Biochemist: The target is biotin-protein ligase from Flavobacteriaceae.

Target sequence: MQIIKLNAIDSTNVYLRGLVSEIPLEDFAVVTAEYQSNGRGQRATKWESEKSKNLIISILKKDIRLKLENQFMLNIIVSLAVHKTLKALQIPNLSIKWPNDILSRQNKIGGILIDLVTKKNKIDHAIIGIGLNVNQIEFEQLPKAASLKKITGINYDLNELLHYLVDNLKYYFNQQDHNLQRELYSTLLFRKGKPSTFLNPQNESFSGIIEGVSTHGKLIINTEKGLQEFDLKSIQLMY

Starting minibinder: MSKREFARRLAALQLKAINKVLSDDLREVTLKDDDTDITIIGTRNDDGSVTARGEDMDGEEKTATLEQVD

The predicted pose of the binder on its target:
Amino acid sequence: MQIIKLNAIDSTNVYLRGLVSEIPLEDFAVVTAEYQSNGRGQRATKWESEKSKNLIISILKKDIRLKLENQFMLNIIVSLAVHKTLKALQIPNLSIKWPNDILSRQNKIGGILIDLVTKKNKIDHAIIGIGLNVNQIEFEQLPKAASLKKITGINYDLNELLHYLVDNLKYYFNQQDHNLQRELYSTLLFRKGKPSTFLNPQNESFSGIIEGVSTHGKLIINTEKGLQEFDLKSIQLMY
Amino acid sequence: MSKREFARRLAALQLKAINKVLSDDLREVTLKDDDTDITIIGTRNDDGSVTARGEDMDGEEKTATLEQVD
């Protein structure tokens, strides 16, 4: 397994994506950074990160045998790998907030950002970005953020965590039963089966119960109108 | 040259230096890119890893260390 460790970078995803376009890299090549600069408000899943406190990684995945329309299967696989890693560390009350957040209770402890590169309308490779709040204690202006150390009081070794996470990624990428993986992912959804309030794009509220995700990665909610599917732009969960 | 283009070229040269240290079994290599004047120093560390050092457009040191883990 190739691991490239950077002292500082703007974005590990951008770095790895640029590198792949210049030189051939092996499957599961890893880029990590001690510090990633993400100026305030620059991204929807903003990360405040202290140097050497958190896991900031990008992973090259090649040989993806998915139709482009089924690309959310990558988010499912990566979410399951992160969840398995954290569950083994006995992090309490873990859930996946669709589409790409990892929570303990109501606190965000991780996020996933997957960049696809396509050729001839097929997935050529993916750049899998994973951020985990590991040892950082203070999260100014991010009241819903937490870290593993803040939750458990344990300081974790970032290298050991990295290797374990990559092993779990390899495990789930080798599994062939995508329906089973989507079912497992659905059982881990934040607020699955609980009456919840949502906002539509017009800021109008409605009630519903999260039931799962579709094969195309839309959130399935049982509303007053029955089962409906929503993309990210059509819904906001209140919590 | 834009900062993004410079950073991409720096990254590619860092990996090229690392690969040359490994393939030629060198303790150290220095690569200079005539187009950008970027200089990369690749060094084999005692643990067998290889570190490539250079500077970005702002003069800040950028390091990339390749570890091979089985």
């Amino acid at each position: 397994m190739q691991i490239i460790k950077l002292n500082a970078i703007d974005s590990t995803n951008v770095y790895l994506r640029g590198l792949v376009s210049e030189i051939p890299l092996e499957d599961f090549a890893v880029v990590t950074a001690e510090y990633q600069s993400n100026g305030r408000g620059q991204r929807a899943t903003k990360w405040e990160s202290e140097k050497s406190k958190n896991l900031i990684i990008s992973i090259l995945k090649k040989d993806i045998r998915l139709k482009l329309e089924n690309q959310f299967m990558l988010n499912i696989i990566v979410s399951l790998a992160v969840h398995k890693t954290l569950k083994a560390l006995q992090i309490p009350n873990l859930s996946i907030k669709w589409p790409n957040d990892i929570l303990s209770r109501q606190n965000k402890i991780g996020g996933i950002l997957i960049d696809l590169v396509t050729k001839k309308n097929k997935i050529d490779h993916a750049i899998i970005g994973i951020g985990l709040n590991v040892n950082q204690i203070e999260f100014e202006q991010l009241p819903k953020a937490a870290s593993l150390k803040k939750i458990t009081g344990i300081n974790y070794d970032l290298n050991e965590l990295l290797h374990y996470l990559v092993d779990n990624l390899k495990y789930y990428f080798n599994q062939q039963d995508h329906n089973l993986q989507r079912e497992l992912y659905s059982t881990l959804l934040f607020r699955k089966g609980k009456p919840s309030t949502f906002l539509n794009p017009q800021n109008e509220s409605f009630s519903g119960i999260i039931e799962g995700v579709s094969t195309h990665g839309k959130l399935i909610i049982n509303t007053e109108k029955g089962l409906q599917e929503f993309d990210l732009k059509s819904i906001q969960l209140m919590y | 040259m834009s900062k993004r283009e410079f950073a991409r070229r720096l990254a590619a040269l860092q990996l090229k230096a690392i690969n040359k240290v490994l393939s030629d079994d060198l303790r150290e290599v220095t690569l200079k890119d005539d187009d950008t004047d970027i200089t990369i120093i690749g060094t084999r560390n005692d643990d067998g890893s290889v570190t490539a050092r250079g500077e970005d457009m702002d003069g800040e040191e950028k390091t990339a260390t390749l570890e091979q883990v089985d």

Structural biologist: All the structures and binding outcomes we discuss are computed predictions rather than measurements.

Biochemist: What happens with p.Val69Ala in the binder?

Structural biologist: Val69, on strand 4, shares a backbone hydrogen bond with target Met1. The edit is predicted to be harmless, and the starting design remains the incumbent, our best so far. Ala69 rests against Met1 without that bond, while binder Arg8 gains a salt bridge to target Glu22. These changes may offset each other.

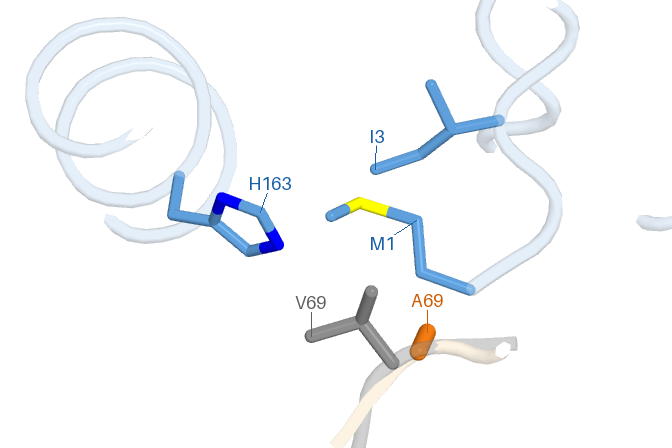
The p.Val69Ala edit near target Met1, Ile3 and His163, with the old side chain gray, the new one orange and target residues blue. Dashes in these pictures mark polar contacts in a single prediction; the text follows the consensus of the predictions, so the two can differ.

Biochemist: What about p.Glu67Tyr?

Structural biologist: Glu67, also on strand 4, pairs its backbone with target Ile3 and lies against target Lys5, forming a salt bridge. The variant ranks about the same and is not kept. Tyr67 retains everything but the salt bridge, for which an aromatic ring against the lysine may compensate.

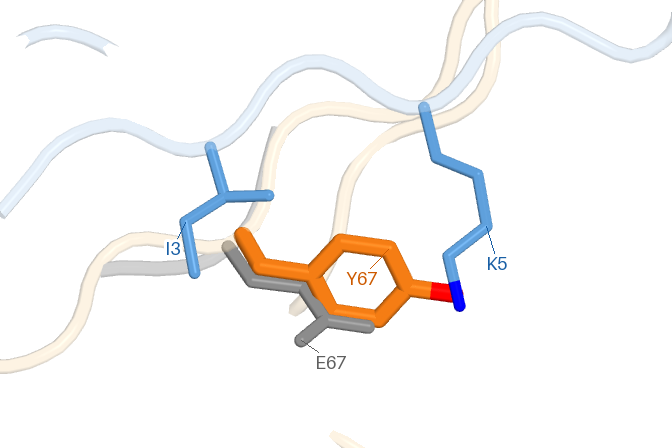
The p.Glu67Tyr edit beside target Ile3 and Lys5.

Biochemist: And p.Ala11Leu, on helix 1?

Structural biologist: Ala11 sits against target Tyr15. Predicted affinity decreases with the edit. Leu11 still meets Tyr15, so the contacts alone don't explain the drop, though a small side chain may let the helix settle closer.

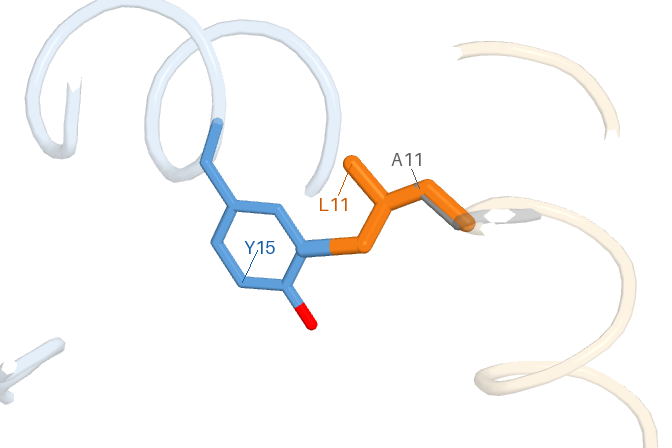
The p.Ala11Leu edit by target Tyr15, with the old binder laid onto the new pose.

Biochemist: How does p.Glu61Met fare?

Structural biologist: Glu61, on strand 4, has a backbone-mediated hydrogen bond with target Asn7. The ranking is essentially unchanged, so the incumbent stays. Met61 makes the same bond, which suggests that the glutamate's charge contributes little.

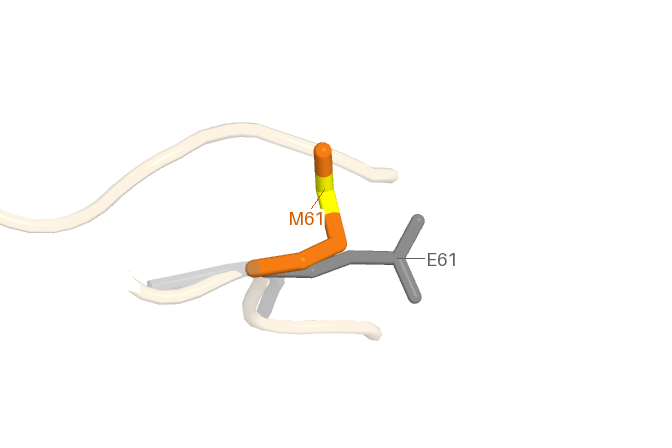
The p.Glu61Met edit, with no target residue near enough to be drawn.

Biochemist: What does p.Thr65Asp do?

Structural biologist: Thr65, midway along this stretch of strand, bonds backbone to backbone with target Lys5. The edit is predicted to be very harmful. The variant has no reliably modelled position on the target, so any explanation is tentative. Threonine's branched side chain favors an extended strand, whereas aspartate suits strands poorly and brings a charge that is costly to bury.

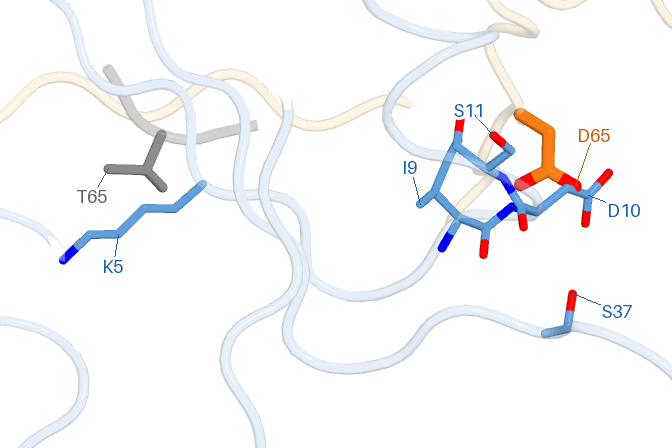
The p.Thr65Asp variant laid onto the earlier design's pose, near target Lys5, Ile9 and Asp10.

Biochemist: And p.Leu66Ile, next door?

Structural biologist: Leu66 leans on target Gln2. The variant is about level with the incumbent and is not adopted. Ile66 contacts target Ile4 instead, perhaps trading one nonpolar contact for a comparable one in this design.

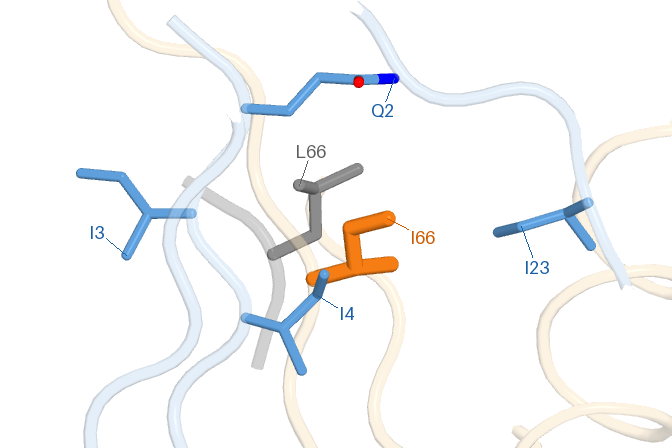
The p.Leu66Ile edit among target Gln2, Ile3, Ile4 and Ile23.

Biochemist: What about p.Leu66Ser at the same position?

Structural biologist: This again replaces the leucine lying against target Gln2, and the variant is inferior by the score. Ser66 hydrogen-bonds to Gln2, but that apparently fails to repay the lost packing, perhaps because water can satisfy both polar groups equally well.

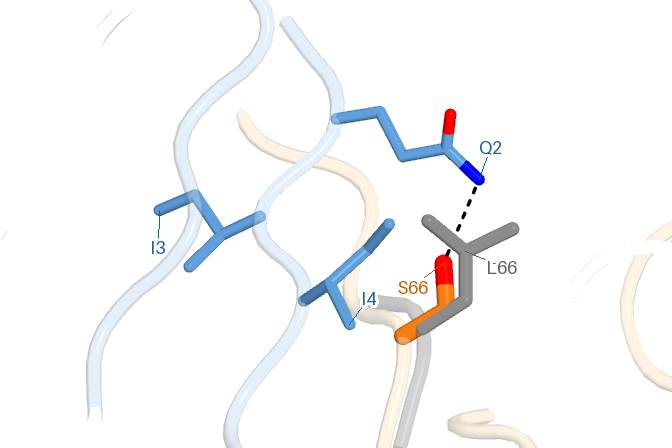
The p.Leu66Ser edit with target Gln2, Ile3 and Ile4.

Biochemist: How does p.Gln68Phe compare?

Structural biologist: Gln68, on strand 4, only grazes target Met1 and Gln2. The edit is predicted to be neutral and is not carried forward. Phe68 remains just as peripheral, so the ring seems to find little to cover. Binder Thr63 gains packing and a hydrogen bond with target Asn7, without evident benefit.

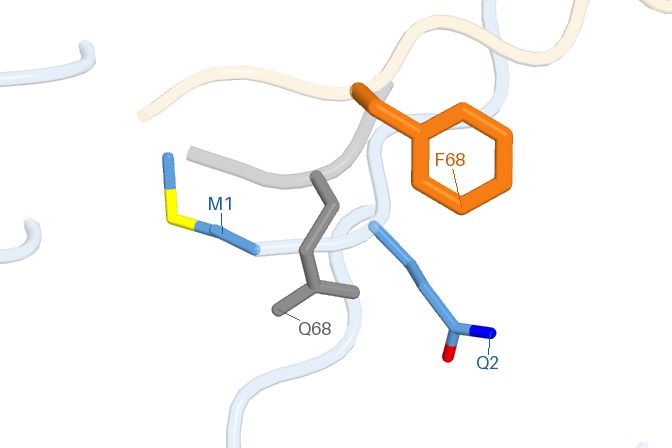
The p.Gln68Phe edit near target Met1 and Gln2.

Biochemist: And p.Ala64Met?

Structural biologist: Ala64, on the same strand, lies just within reach of target Ile4, Lys5, Leu6 and Tyr15. The edit is predicted to destabilize the complex severely, and no trustworthy binding arrangement emerges. Alanine's light contact with these surrounding residues probably reflects a confined space that cannot accommodate methionine.

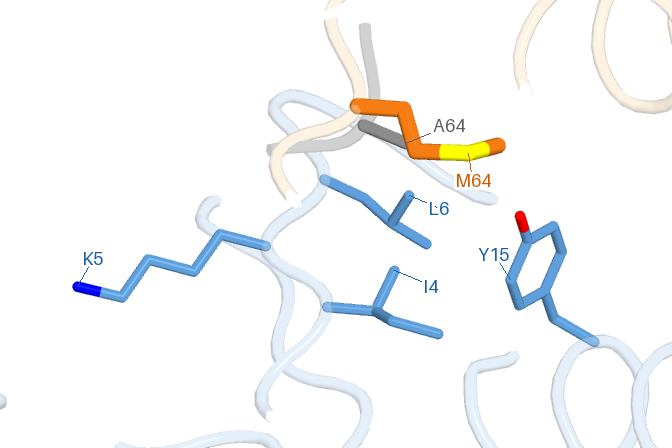
The p.Ala64Met edit amid target Ile4, Lys5, Leu6 and Tyr15.

Biochemist: What happens with p.Val69Tyr?

Structural biologist: Val69 has its backbone bond to target Met1. Predicted affinity increases, and this variant becomes the incumbent. Tyr69 preserves the bond and also lies against target Ile3 and His163. Its large ring likely covers a surface that neither valine nor alanine can reach well.

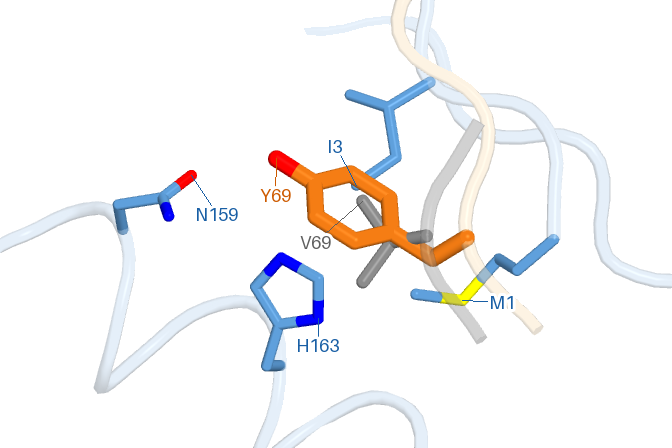
The p.Val69Tyr edit with target Met1, Ile3, Asn159 and His163.

Biochemist: With binder Tyr69 in place, what does p.Leu66Ile do?

Structural biologist: Leu66 still rests on target Gln2. This time the variant ranks worse. Ile66 shifts to target Ile4 just as before, so the contacts don't account for the difference. Evidently an edit's predicted effect can depend on the rest of the binder.

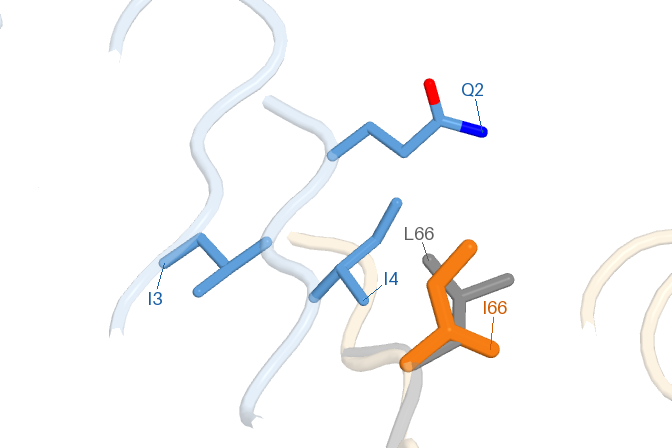
The p.Leu66Ile edit beside target Gln2, Ile3 and Ile4.

Biochemist: And p.Tyr69Gln?

Structural biologist: Tyr69 covers target Ile3 and His163 while its backbone bonds to target Met1. The edit is predicted to be harmful. Gln69 keeps the backbone bond, touches His163 and even hydrogen-bonds to it, but loses Ile3. Of the residues tried here, only tyrosine packs against Ile3, which points to that hydrophobic contact as its advantage.

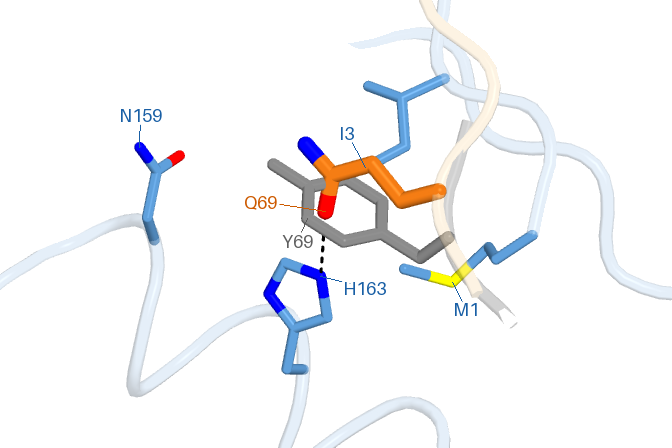
The p.Tyr69Gln edit with target Met1, Ile3, Asn159 and His163.

Biochemist: How does p.Lys62Tyr fare?

Structural biologist: Lys62, on strand 4, makes only glancing contact with target Asn7 and Ala8. The variant is inferior by the score. Tyr62 settles against Ala8 in the target's loop, and that added contact offers no clear explanation for the decline.

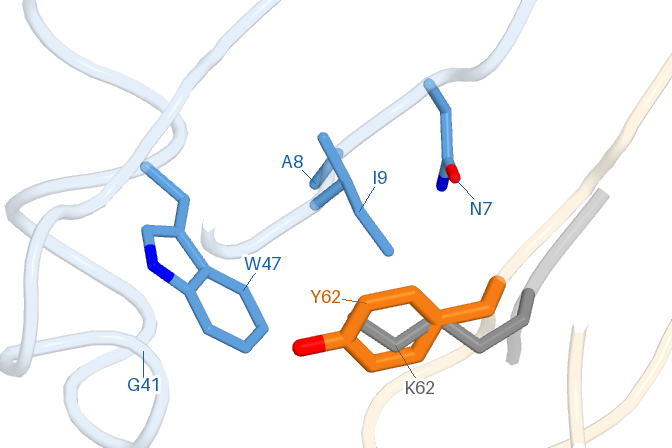
The p.Lys62Tyr edit near target Asn7, Ala8, Ile9, Gly41 and Trp47.

Biochemist: Back on helix 1, what about p.Gln14Ile?

Structural biologist: Gln14 just brushes target Tyr15. Predicted affinity decreases. Ile14 finds no consistent partner on the target, so the edit may leave a hydrophobic group exposed where a polar, helix-friendly residue is more suitable.

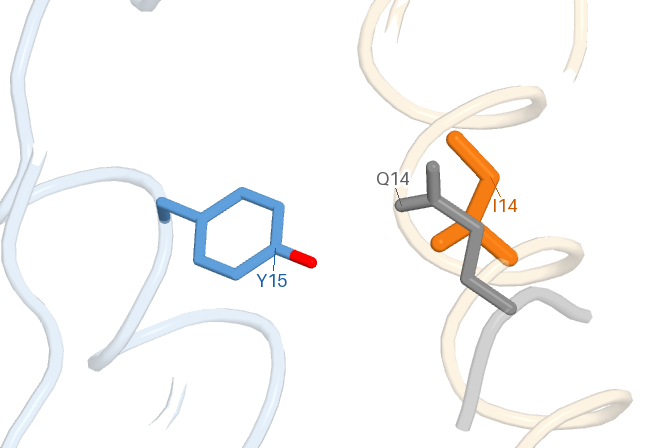
The p.Gln14Ile edit near target Tyr15.

Biochemist: And p.Ala12Ile, on the same helix?

Structural biologist: In the incumbent, Ala12 scarcely reaches target Leu19 and Ile23. The edit is predicted to stabilize the complex, and it joins Tyr69 in a new incumbent. Ile12 presses against target Glu22 and Ile23, and binder Arg8 gains a salt bridge to Glu22. The larger side chain probably fills a gap by the end of the target's helix, and the salt bridge may contribute too.

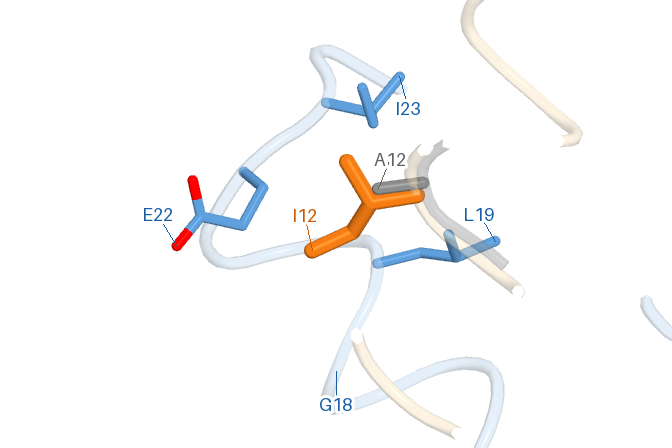
The p.Ala12Ile edit facing target Gly18, Leu19, Glu22 and Ile23.

Biochemist: What does p.Glu67Ile do?

Structural biologist: Glu67 still has its backbone bond to target Ile3, plus packing and a salt bridge with target Lys5. The variant ranks worse. Ile67 keeps only the backbone bond. Since tyrosine retains contact with Lys5 and is tolerated in the starting design, losing the lysine altogether may matter more than losing the charge.

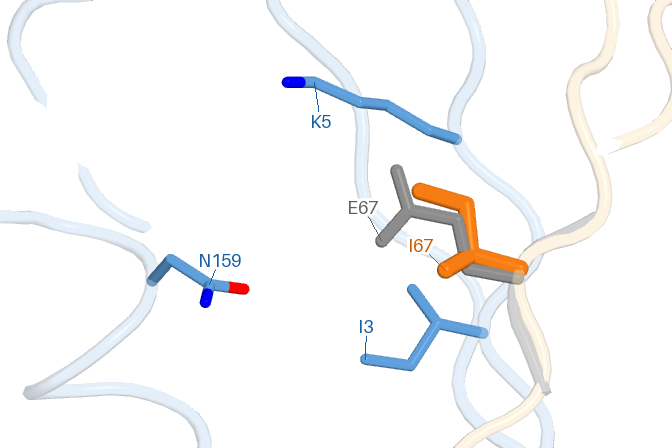
The p.Glu67Ile edit with target Ile3, Lys5 and Asn159.

Biochemist: How about p.Thr63Pro?

Structural biologist: Thr63, on strand 4, is tied to target Asn7 by backbone hydrogen bonding. Predicted affinity decreases sharply. Pro63 touches Asn7 without bonding to it, and binder Glu61 loses its bond to Asn7 as well. Proline lacks an amide hydrogen and restricts backbone geometry, which likely unzips this end of the strand pairing.

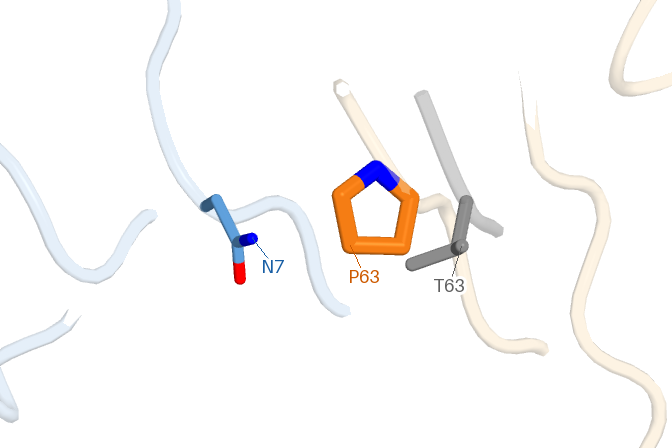
The p.Thr63Pro edit beside target Asn7.

Biochemist: And p.Leu15Met?

Structural biologist: Leu15, on helix 1, nestles among target Ile4, Leu19 and Ile23. The variant is superior by the score and becomes the incumbent. Met15 has the same partners, so the contacts don't reveal why. Its longer, more flexible side chain may fit this hydrophobic patch more closely.

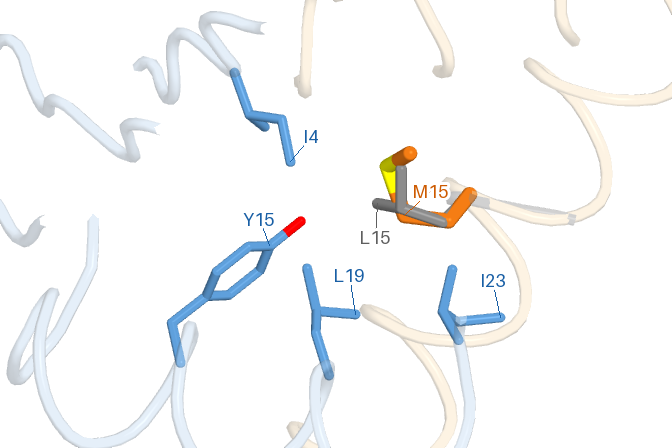
The p.Leu15Met edit among target Ile4, Tyr15, Leu19 and Ile23.

Biochemist: Which design is best overall?

Structural biologist: The one carrying p.Ala12Ile + p.Leu15Met + p.Val69Tyr. It ranks far better than the starting design, and its interface is predicted with confidence.

Its sequence is: MSKREFARRLAILQMKAINKVLSDDLREVTLKDDDTDITIIGTRNDDGSVTARGEDMDGEEKTATLEQYD

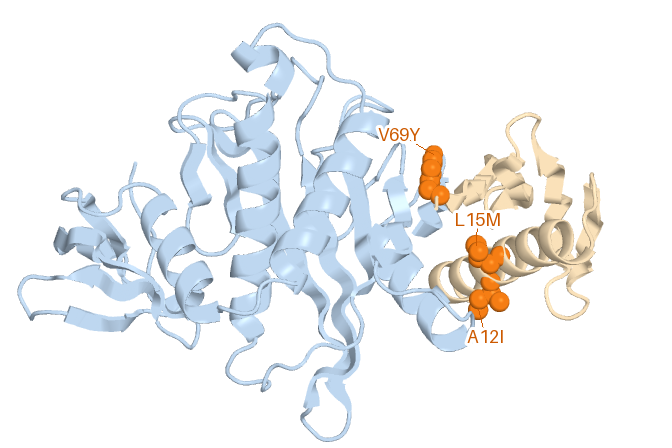
The whole final complex, with the target pale blue, the binder pale orange and the side chains changed by p.Ala12Ile + p.Leu15Met + p.Val69Tyr as orange spheres.

Biochemist: So what does this target want from a binder?

Structural biologist: The predictions favor a strand that pairs with the target's N-terminal strand. Binder Thr63, Thr65, Glu67 and Tyr69 bond backbone to backbone with target Asn7, Lys5, Ile3 and Met1, respectively. Along the binder's strand, the preferences are for strand-friendly residues at 63 and 65, a small one at 64, and leucine at 66 against target Gln2. Position 67 does best with a side chain that engages target Lys5, and position 69 with an aromatic ring over target Ile3 and His163. Positions 61 and 68 each tolerate the replacement tried.

On the binder's helix, the predictions favor hydrophobic side chains sized to their sites: alanine at 11 against target Tyr15, isoleucine at 12 against target Glu22, and methionine at 15 in the patch formed by target Ile4, Leu19 and Ile23. Flanking these, binder Arg8 forms a salt bridge with target Glu22, and binder Lys16 rests on target Ile23.

The edits to avoid most are those likely to disturb the strand pairing: proline at binder position 63, methionine at 64 and aspartate at 65. Leucine at 11, isoleucine at 14 or 67 and tyrosine at 62 are also disfavored, as is giving up packing at 66 or 69 in exchange for a hydrogen bond.